# A nanobody against a tyrosine and its neighbouring strands

A tyrosine stands out among the mostly aliphatic side chains of this site on deoxyuridine 5'-triphosphate nucleotidohydrolase. The binder is a nanobody, numbered sequentially rather than by an antibody scheme. Every structure here is predicted, and every change in binding is a model's assessment of that structure, with nothing measured.

Target: MSSALSAGYDLSSAVETKVPARGKALVATDLSIAIPEGTYVHIAPHSEITLKHSIDVGAGVIDADYRGPIGVILFNHSNADFEVKVGDRIAQLIIERIVALEVEEVADLDSTARGEGGFGSTGV

Starting nanobody: QVQLQESGGGLVQAGGSLRLSCAASGTGFRILNSGWYRQAPGKERELVAGIIRGVVEIYADSVKGRFTISRDNAKNTVYLQMNSLKPEDTAVYYCAVLVQDLYDPDDEYDYWGQGTQVTVSS

Backbone model:
């Protein structure tokens, strides 16, 4: 279940697979996404598997203009194999607004410049 | 409190097109996400296409490039344009929405339509 303020869209596994103990696996969703300009998406952990099974998501930010498949990398931080069944909710998409200046400038800003003054107007 | 009415299903030859509509009625809610699912006999229900937060579109890979989801906010209606239909697209298609209660915004509910049959003959 998601909300406009904090929740994302649940991603479900399209495959039956195993995330080995202390290992990782790429899990297909058989979904593709189209992200409008001014928006980006990231893949976040689903709270059920994080709490129960010590599973983390190797997430990426999916930028605007991406038109392609969604796969989820799961990392298993436990000593037991984690079984993924078809239909299991394994991650969530979180949709966020971009405050774009310039892509190159944003990529060029070091953490010191933005971090020191970047607590922004509030000095955060 | 939310009622969903699907329409636009039917029988069509392979290669043909159909447009599904899903009208939402009722008061006291805001639609957050909307979409179409389908269920073929003997298979589990699967997501076909969705619109998240009214802006991000998601498609099953099996329909990407052939189906287009859209919505009309003024009419609380979501559409699925289905082109280049294949026999494999034969299923009952269900409209679904995630709504937010306007009186208690932390409450979110899923509502499902009754389904409309789409049959694609070879």
């Amino acid at each position: 279940m998601s909300s406009a303020l904090s929740a994302g869209y649940d991603l479900s596994s399209a495959v039956e697979t195993k995330v080995p103990a202390r290992g990782k696996a790429l899990v297909a969703t058989d979904l593709s996404i189209a992200i409008p300009e001014g928006t980006y998406v990231h893949i976040a952990p689903h709270s059920e598997i994080t709490l129960k099974h010590s599973i983390d998501v190797g997430a990426g930010v999916i930028d605007a203009d991406y038109r392609g498949p969604i796969g989820v990398i799961l990392f298993n931080h436990s000593n037991a194999d984690f079984e993924v069944k078809v239909g299991d909710r394994i991650a969530q998409l979180i949709i966020e607004r971009i405050v774009a200046l310039e892509v190159e400038e944003v990529a060029d800003l070091d953490s010191t410049a933005r971090g020191e003054g970047g607590f922004g107007s509030t000095g955060v | 409190q939310v009622q969903l009415q699907e329409s636009g299903g039917g029988l069509v030859q392979a290669g043909g097109s159909l447009r599904l509509s899903c009208a939402a009625s009722g008061t006291g809610f805001r639609i957050l996400n909307s979409g179409w699912y389908r269920q073929a006999p003997g298979k589990e229900r699967e997501l076909v296409a969705g619109i998240i937060r009214g802006v991000v579109e998601i498609y099953a890979d099996s329909v990407k490039g052939r189906f287009t989801i859209s919505r009309d906010n003024a009419k609380n209606t979501v559409y699925l344009q289905m082109n280049s239909l294949k026999p494999e697209d034969t299923a009952v298609y269900y409209c679904a929405v995630l709504v937010q209660d306007l009186y208690d915004p932390d409450d979110e509910y899923d509502y499902w339509g009754q389904g409309t049959q789409v049959t694609v003959s070879s």

The nanobody's CDR2 starts against the target's Tyr9, Leu31, Ile33 and Ile95, and forms backbone hydrogen bonds with target Ser32 and Ala34. Below, edited residues always belong to the nanobody, and the residues they touch belong to the target.

## Around Ile95 and the target's N-terminus

Trial 1 puts leucine in place of Arg53, which packs on Ile95, and threonine in place of Val56, which rests on Ile33 and Ile95. Predicted binding is reduced. The model finds no reliable pose, though a hydroxyl between two isoleucines may be a poor fit.

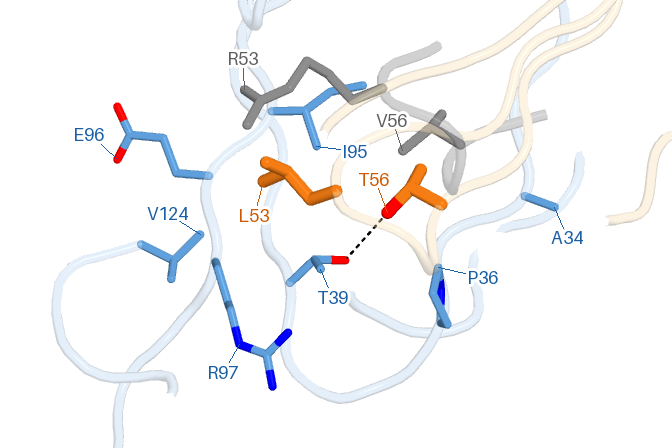
Leucine in place of Arg53 and threonine in place of Val56 near target Ile95, with old side chains gray, new ones orange and target residues blue. In every panel, a dashed line is a polar contact in that particular model; the text follows the consensus of the predictions, so the two can differ.

Trial 2 has glycine in place of Leu32, tyrosine in place of Glu108 and glutamate in place of Asp110. Leu32 has no lasting contact, while the CDR3 residues Glu108 and Asp110 touch Ser3 and Met1, respectively. Predicted binding is essentially unchanged, and the starting design remains the running best. Tyr108 loses touch and Glu110 only grazes Ser3 and Ala4, while nanobody Asn33 and Val56 pick up contacts. The original N-terminal contacts seem dispensable.

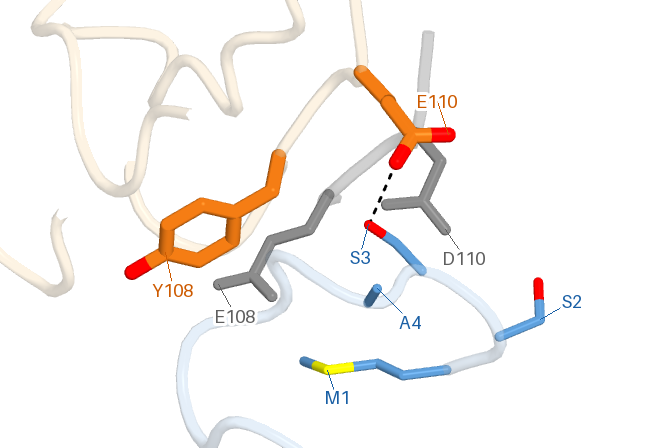
Tyrosine in place of Glu108 and glutamate in place of Asp110, with target Met1 to Ala4.

Trial 3 tries methionine in place of Arg53 and tryptophan in place of Val56, both neighbours of Ile95. The variant is less likely to bind, by the model. Its placement is uncertain, and the indole may be too large for valine's space.

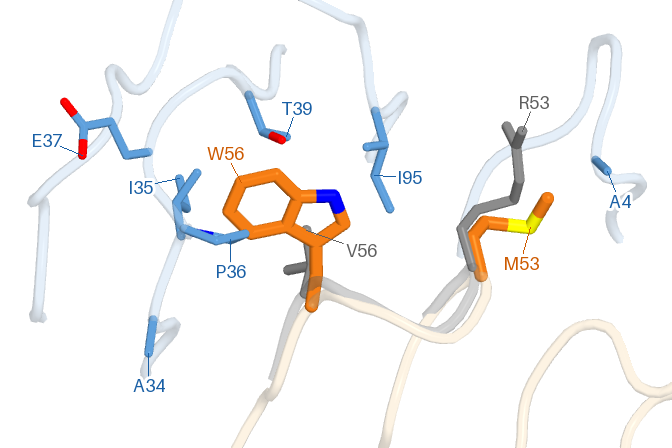
Methionine in place of Arg53 and tryptophan in place of Val56, overlaid on the earlier pose near target Pro36, Thr39 and Ile95.

## The surface around Tyr9

Trial 4 pairs methionine in place of Arg53, on Ile95, with leucine in place of Ile58, which touches Tyr9 and Leu31. Predicted binding is improved, and this becomes the running best. Met53 adds Ala7, and Leu58 keeps Tyr9 while trading Leu31 for Ile33 and Leu93. Nanobody Lys64 loses a hydrogen bond to Ser32. Leucine branches farther from the backbone, which may help it reach into this hydrophobic cluster, though either edit could be responsible.

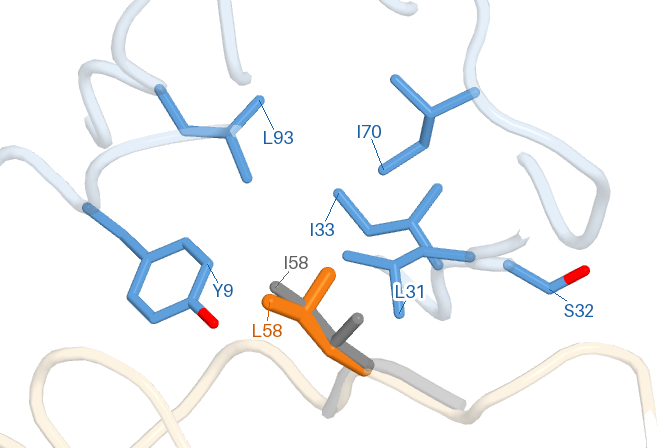
Leucine in place of Ile58 among target Tyr9, Leu31, Ile33 and Leu93.

Trial 5 brings glutamate in place of Ile52, threonine in place of Tyr59 and tryptophan in place of Glu108. Ile52 lies on Tyr9 and Ile95, Tyr59 bonds backbone to backbone with Ser32, and Glu108 brushes the N-terminal stretch. Predicted binding is sharply reduced. No dependable pose emerges, and burying a carboxylate against nonpolar side chains is the likeliest cost.

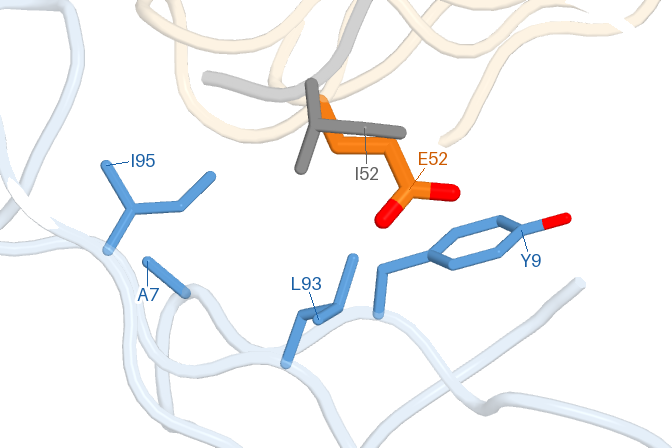
Glutamate in place of Ile52, overlaid on the earlier pose beside target Tyr9 and Ile95.

Trial 6 tests tryptophan in place of Val55, which skims Ala34, Pro36, Ile95 and Arg97, and valine in place of Pro105, lightly touching Leu5. The pair is predicted to destabilize the complex. With the pose unresolved, crowding at 55 and a looser CDR3 are only guesses.

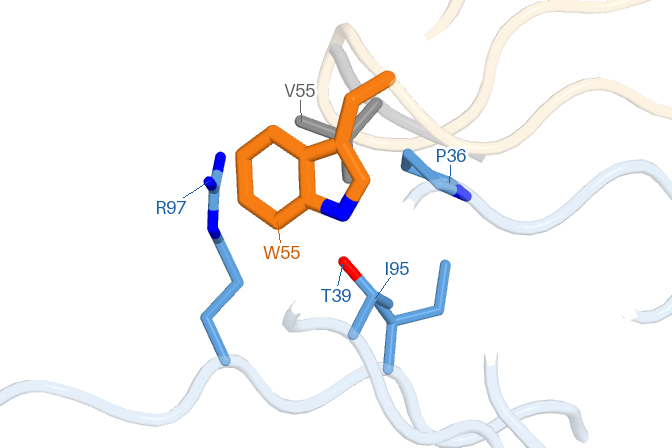
Tryptophan in place of Val55 near target Pro36, Thr39 and Arg97.

Trial 7 uses glycine in place of Leu58, set against Tyr9, Ile33 and Leu93, and threonine in place of Asp110, which has no steady partner. By the model, this variant is much less likely to bind. It has no convincing pose, probably because glycine leaves the cluster unfilled and loosens the strand.

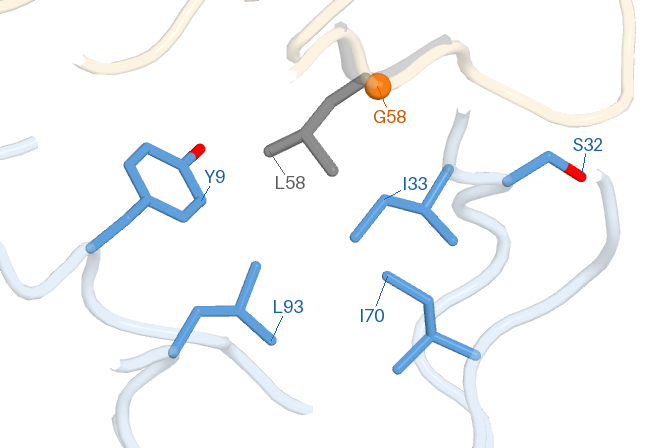
Glycine in place of Leu58, overlaid on the earlier pose with target Tyr9, Ile33 and Leu93.

Trial 8 puts arginine in place of Asn33, which barely reaches Gly8 and Tyr9 from CDR1, and threonine in place of Tyr59, the backbone partner of Ser32. The edits are predicted to stabilize the complex, and both join the running best. Arg33 hydrogen-bonds to the Gly8 backbone and lies against Tyr9, while Thr59 keeps the Ser32 bond. Nanobody Met53 gains Leu5, and Val55 settles onto Pro36 and Arg97. Arginine's reach and threonine's preference for strands may both help. Thr59 also appears in trial 5, so it is unlikely to explain that loss alone.

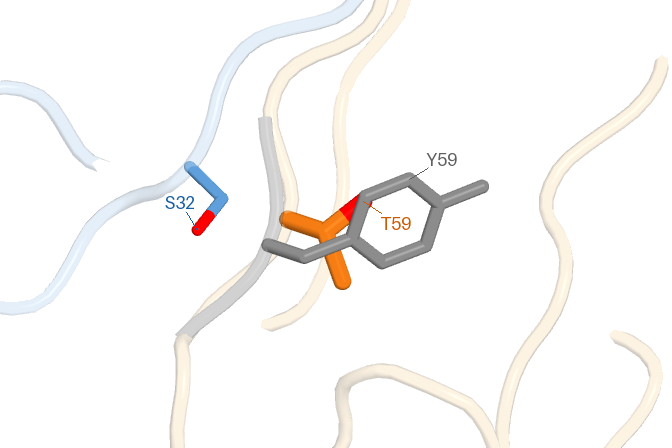
Threonine in place of Tyr59 beside target Ser32.

## Along CDR2, from Pro36 to Ser32

Trial 9 has methionine in place of Ile52, on Tyr9 and Ile95, and proline in place of Val55, on Pro36 and Arg97. Predicted binding is reduced. The pose shifts, Met52 keeps only Ile95, and Pro55 just grazes Ala34 and Pro36. Nanobody Val56 gains Val41, but Met53 leaves Leu5, Ser6 and Ala7. Proline may distort the turn that positions these residues.

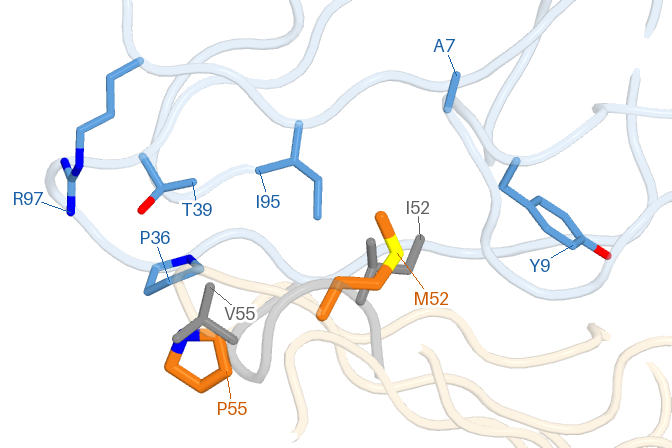
Methionine in place of Ile52 and proline in place of Val55, with target Tyr9, Pro36, Ile95 and Arg97.

Trial 10 tries valine in place of Ile52 and isoleucine in place of Val55, the same partners of Tyr9 and Ile95 and of Pro36 and Arg97. The design is less likely to bind, by the model. Val52 holds Ile95 but falls short of Tyr9, and Ile55 finds no additional partner. Shortening 52 may cost packing that a longer 55 cannot repay.

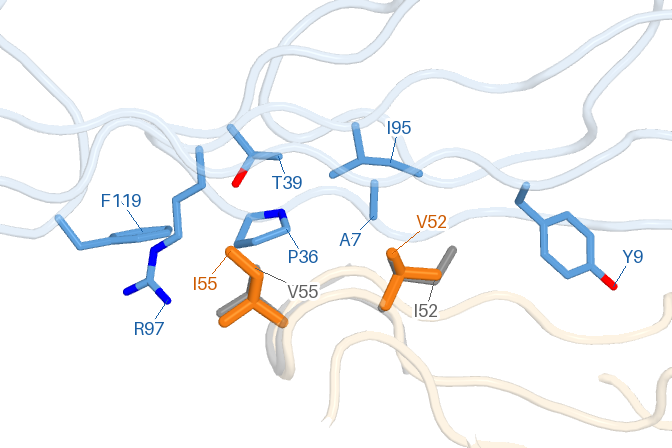
Valine in place of Ile52 and isoleucine in place of Val55, with target Tyr9, Pro36, Ile95 and Arg97.

Trial 11 combines methionine in place of Ile52, isoleucine in place of Val56 and tyrosine in place of Leu58. Between them, the old residues cover Tyr9, Ile33, Thr39, Leu93 and Ile95. The combination is predicted to destabilize the complex severely. The model cannot place this variant with confidence, perhaps because added bulk overfills a close fit.

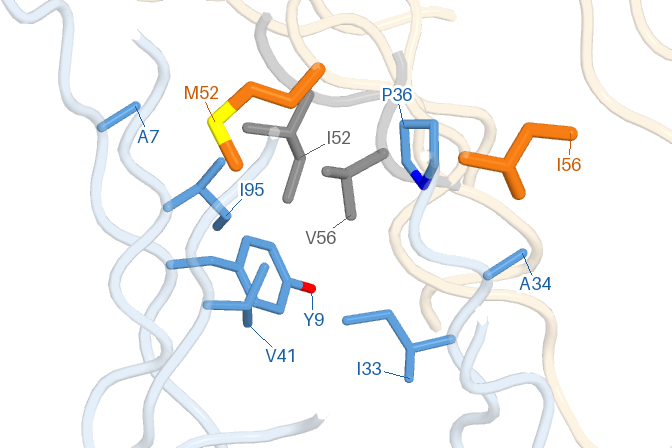
Methionine in place of Ile52 and isoleucine in place of Val56, overlaid on the earlier pose with target Tyr9, Ile33 and Ile95.

Trial 12 brings isoleucine in place of Val55, valine in place of Leu58 and aspartate in place of Thr59. Val55 meets Pro36 and Arg97, Leu58 meets Tyr9, Ile33 and Leu93, and Thr59 pairs with Ser32. Predicted binding is greatly reduced. Ile55 adds Thr39, Asp59 keeps the backbone bond and other contacts appear, but Val58 reaches only Leu31. Those gains apparently cannot offset leaving the cluster, and aspartate may also weaken the strand.

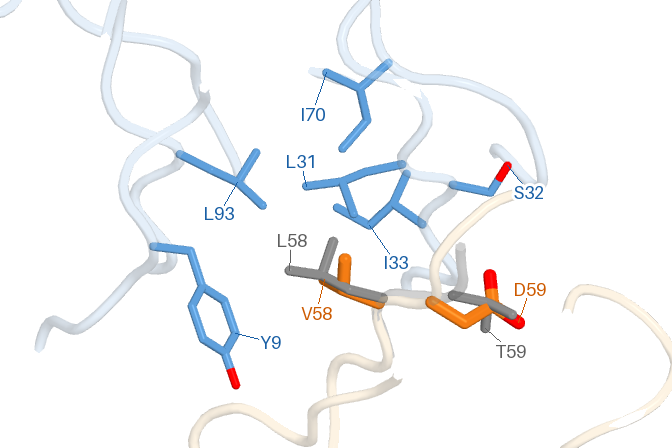
Valine in place of Leu58 and aspartate in place of Thr59, with target Tyr9, Leu31, Ser32, Ile33 and Leu93.

## Between Leu5 and Arg97

Trial 13 puts leucine in place of Ile51, leucine in place of Met53 and aspartate in place of Tyr103. Only Met53 has steady contacts, packing on Leu5, Ser6, Ala7, Ile95 and Arg97 and making a backbone hydrogen bond to Arg97. The result is more likely to bind, by the model, and all three edits enter the running best. Leu53 keeps everything except the packing on Arg97, while Leu51 and Asp103 stay clear of the target. The contacts do not explain the gain, though leucine may lose less freedom on binding than methionine. Its presence here also casts suspicion on Thr56 in trial 1.

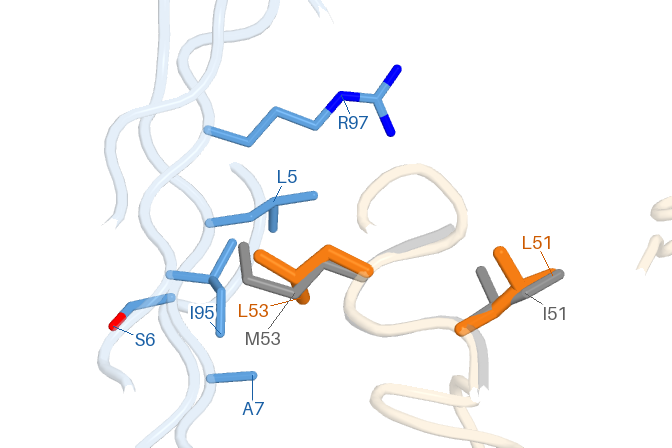
Leucine in place of Ile51 and of Met53, with the old binder overlaid on the new pose near target Leu5, Ala7, Ile95 and Arg97.

Trial 14 tests tryptophan in place of Ile52, now touching only Ile95, and asparagine in place of Ala96, which has no steady contact. Predicted binding is sharply reduced. Trp52 hydrogen-bonds to the Ala7 backbone and packs on Gly8, Tyr9, Leu93 and Ile95, while Asn96 stays away. However, the pose shifts: nanobody Glu108 gains a bond to Ser6, but Arg33 leaves Tyr9 and Leu53 leaves Leu5 and Ser6. The ring seems to win contacts at its neighbours' expense.

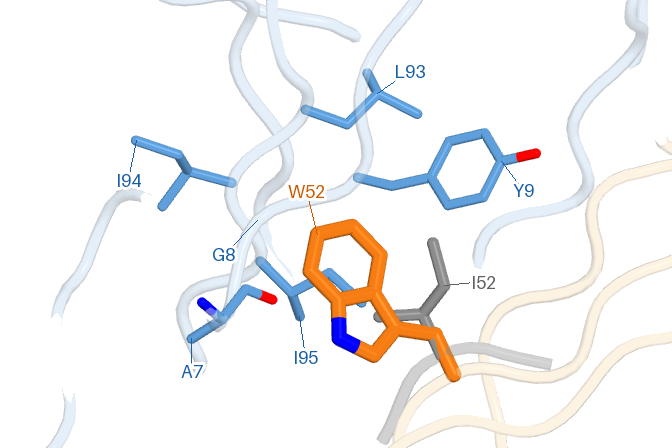
Tryptophan in place of Ile52 among target Ala7, Gly8, Tyr9, Leu93 and Ile95.

## The strand edge at Ser32 and Ala34

Trial 15 has tyrosine in place of Thr59, paired with Ser32, plus arginine in place of Glu108 and glutamate in place of Asp110, neither in steady contact. These edits are predicted to destabilize the complex. Tyr59 retains the backbone bond, Arg108 brushes Ser6 and Ala7, and Glu110 finds no partner. The contacts give no clear cause, although the result fits a preference for threonine at 59.

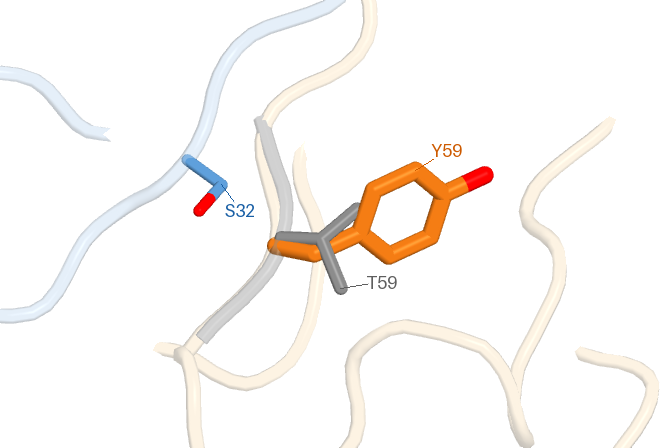
Tyrosine in place of Thr59 beside target Ser32.

Trial 16 tries phenylalanine in place of Glu57, whose backbone bonds with that of Ala34, and methionine in place of Glu108, which has no lasting contact. The variant is far less likely to bind, by the model. No trustworthy pose is found, and the cause is unclear, since phenylalanine could in principle make the same bond.

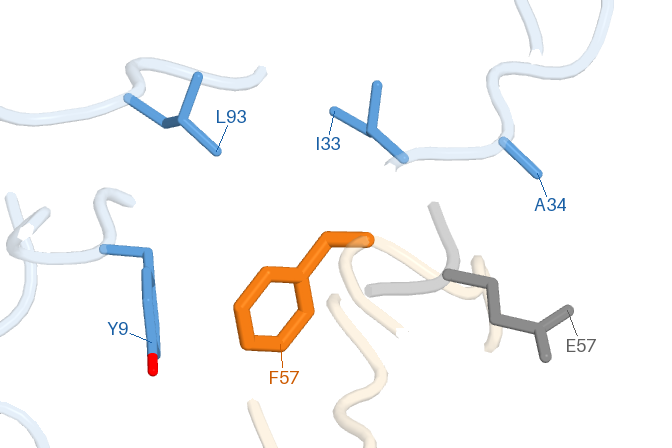
Phenylalanine in place of Glu57, overlaid on the earlier pose near target Ile33 and Ala34.

## What the target asks of a binder

The best design overall comes from trial 13 and carries Arg33, Leu51, Leu53, Leu58, Thr59 and Asp103. Its predicted binding is greatly improved over the start, with moderate confidence in the modelled interface.

Final nanobody: QVQLQESGGGLVQAGGSLRLSCAASGTGFRILRSGWYRQAPGKERELVAGLILGVVELTADSVKGRFTISRDNAKNTVYLQMNSLKPEDTAVYYCAVLVQDLDDPDDEYDYWGQGTQVTVSS

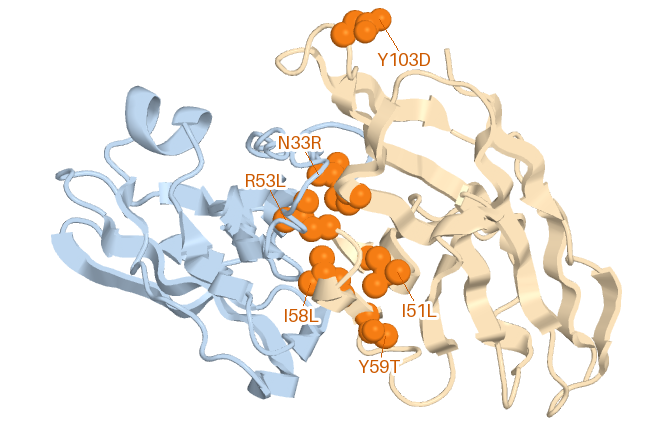
The final complex, with the target pale blue, the nanobody pale orange and side chains that differ from the start as orange spheres.

The predictions favor a CDR2 that pairs with the target's strand and presents closely fitted aliphatic side chains. On the nanobody, that means leucine at 58 against Tyr9, Ile33 and Leu93, leucine at 53 between Leu5 and Ile95, isoleucine at 52, and valines at 55 and 56. Glu57 and Thr59 supply the backbone bonds, and arginine at 33 reaches Gly8 and Tyr9. In the framework, Leu47 rests on Tyr9 and Leu31, while Asp61 and Lys64 bond with Ser32, although Asp61 sits near the like charge of target Asp30. These framework positions remain untested, and CDR3 has no firm contact.

Because the edits come in groups, individual preferences are inferences. The predictions argue against charge at 52, aromatic bulk anywhere at 52 or from 55 to 58, proline at 55 and shortening 52 or 58. Extra contacts appear to be worth little when they displace this aliphatic core.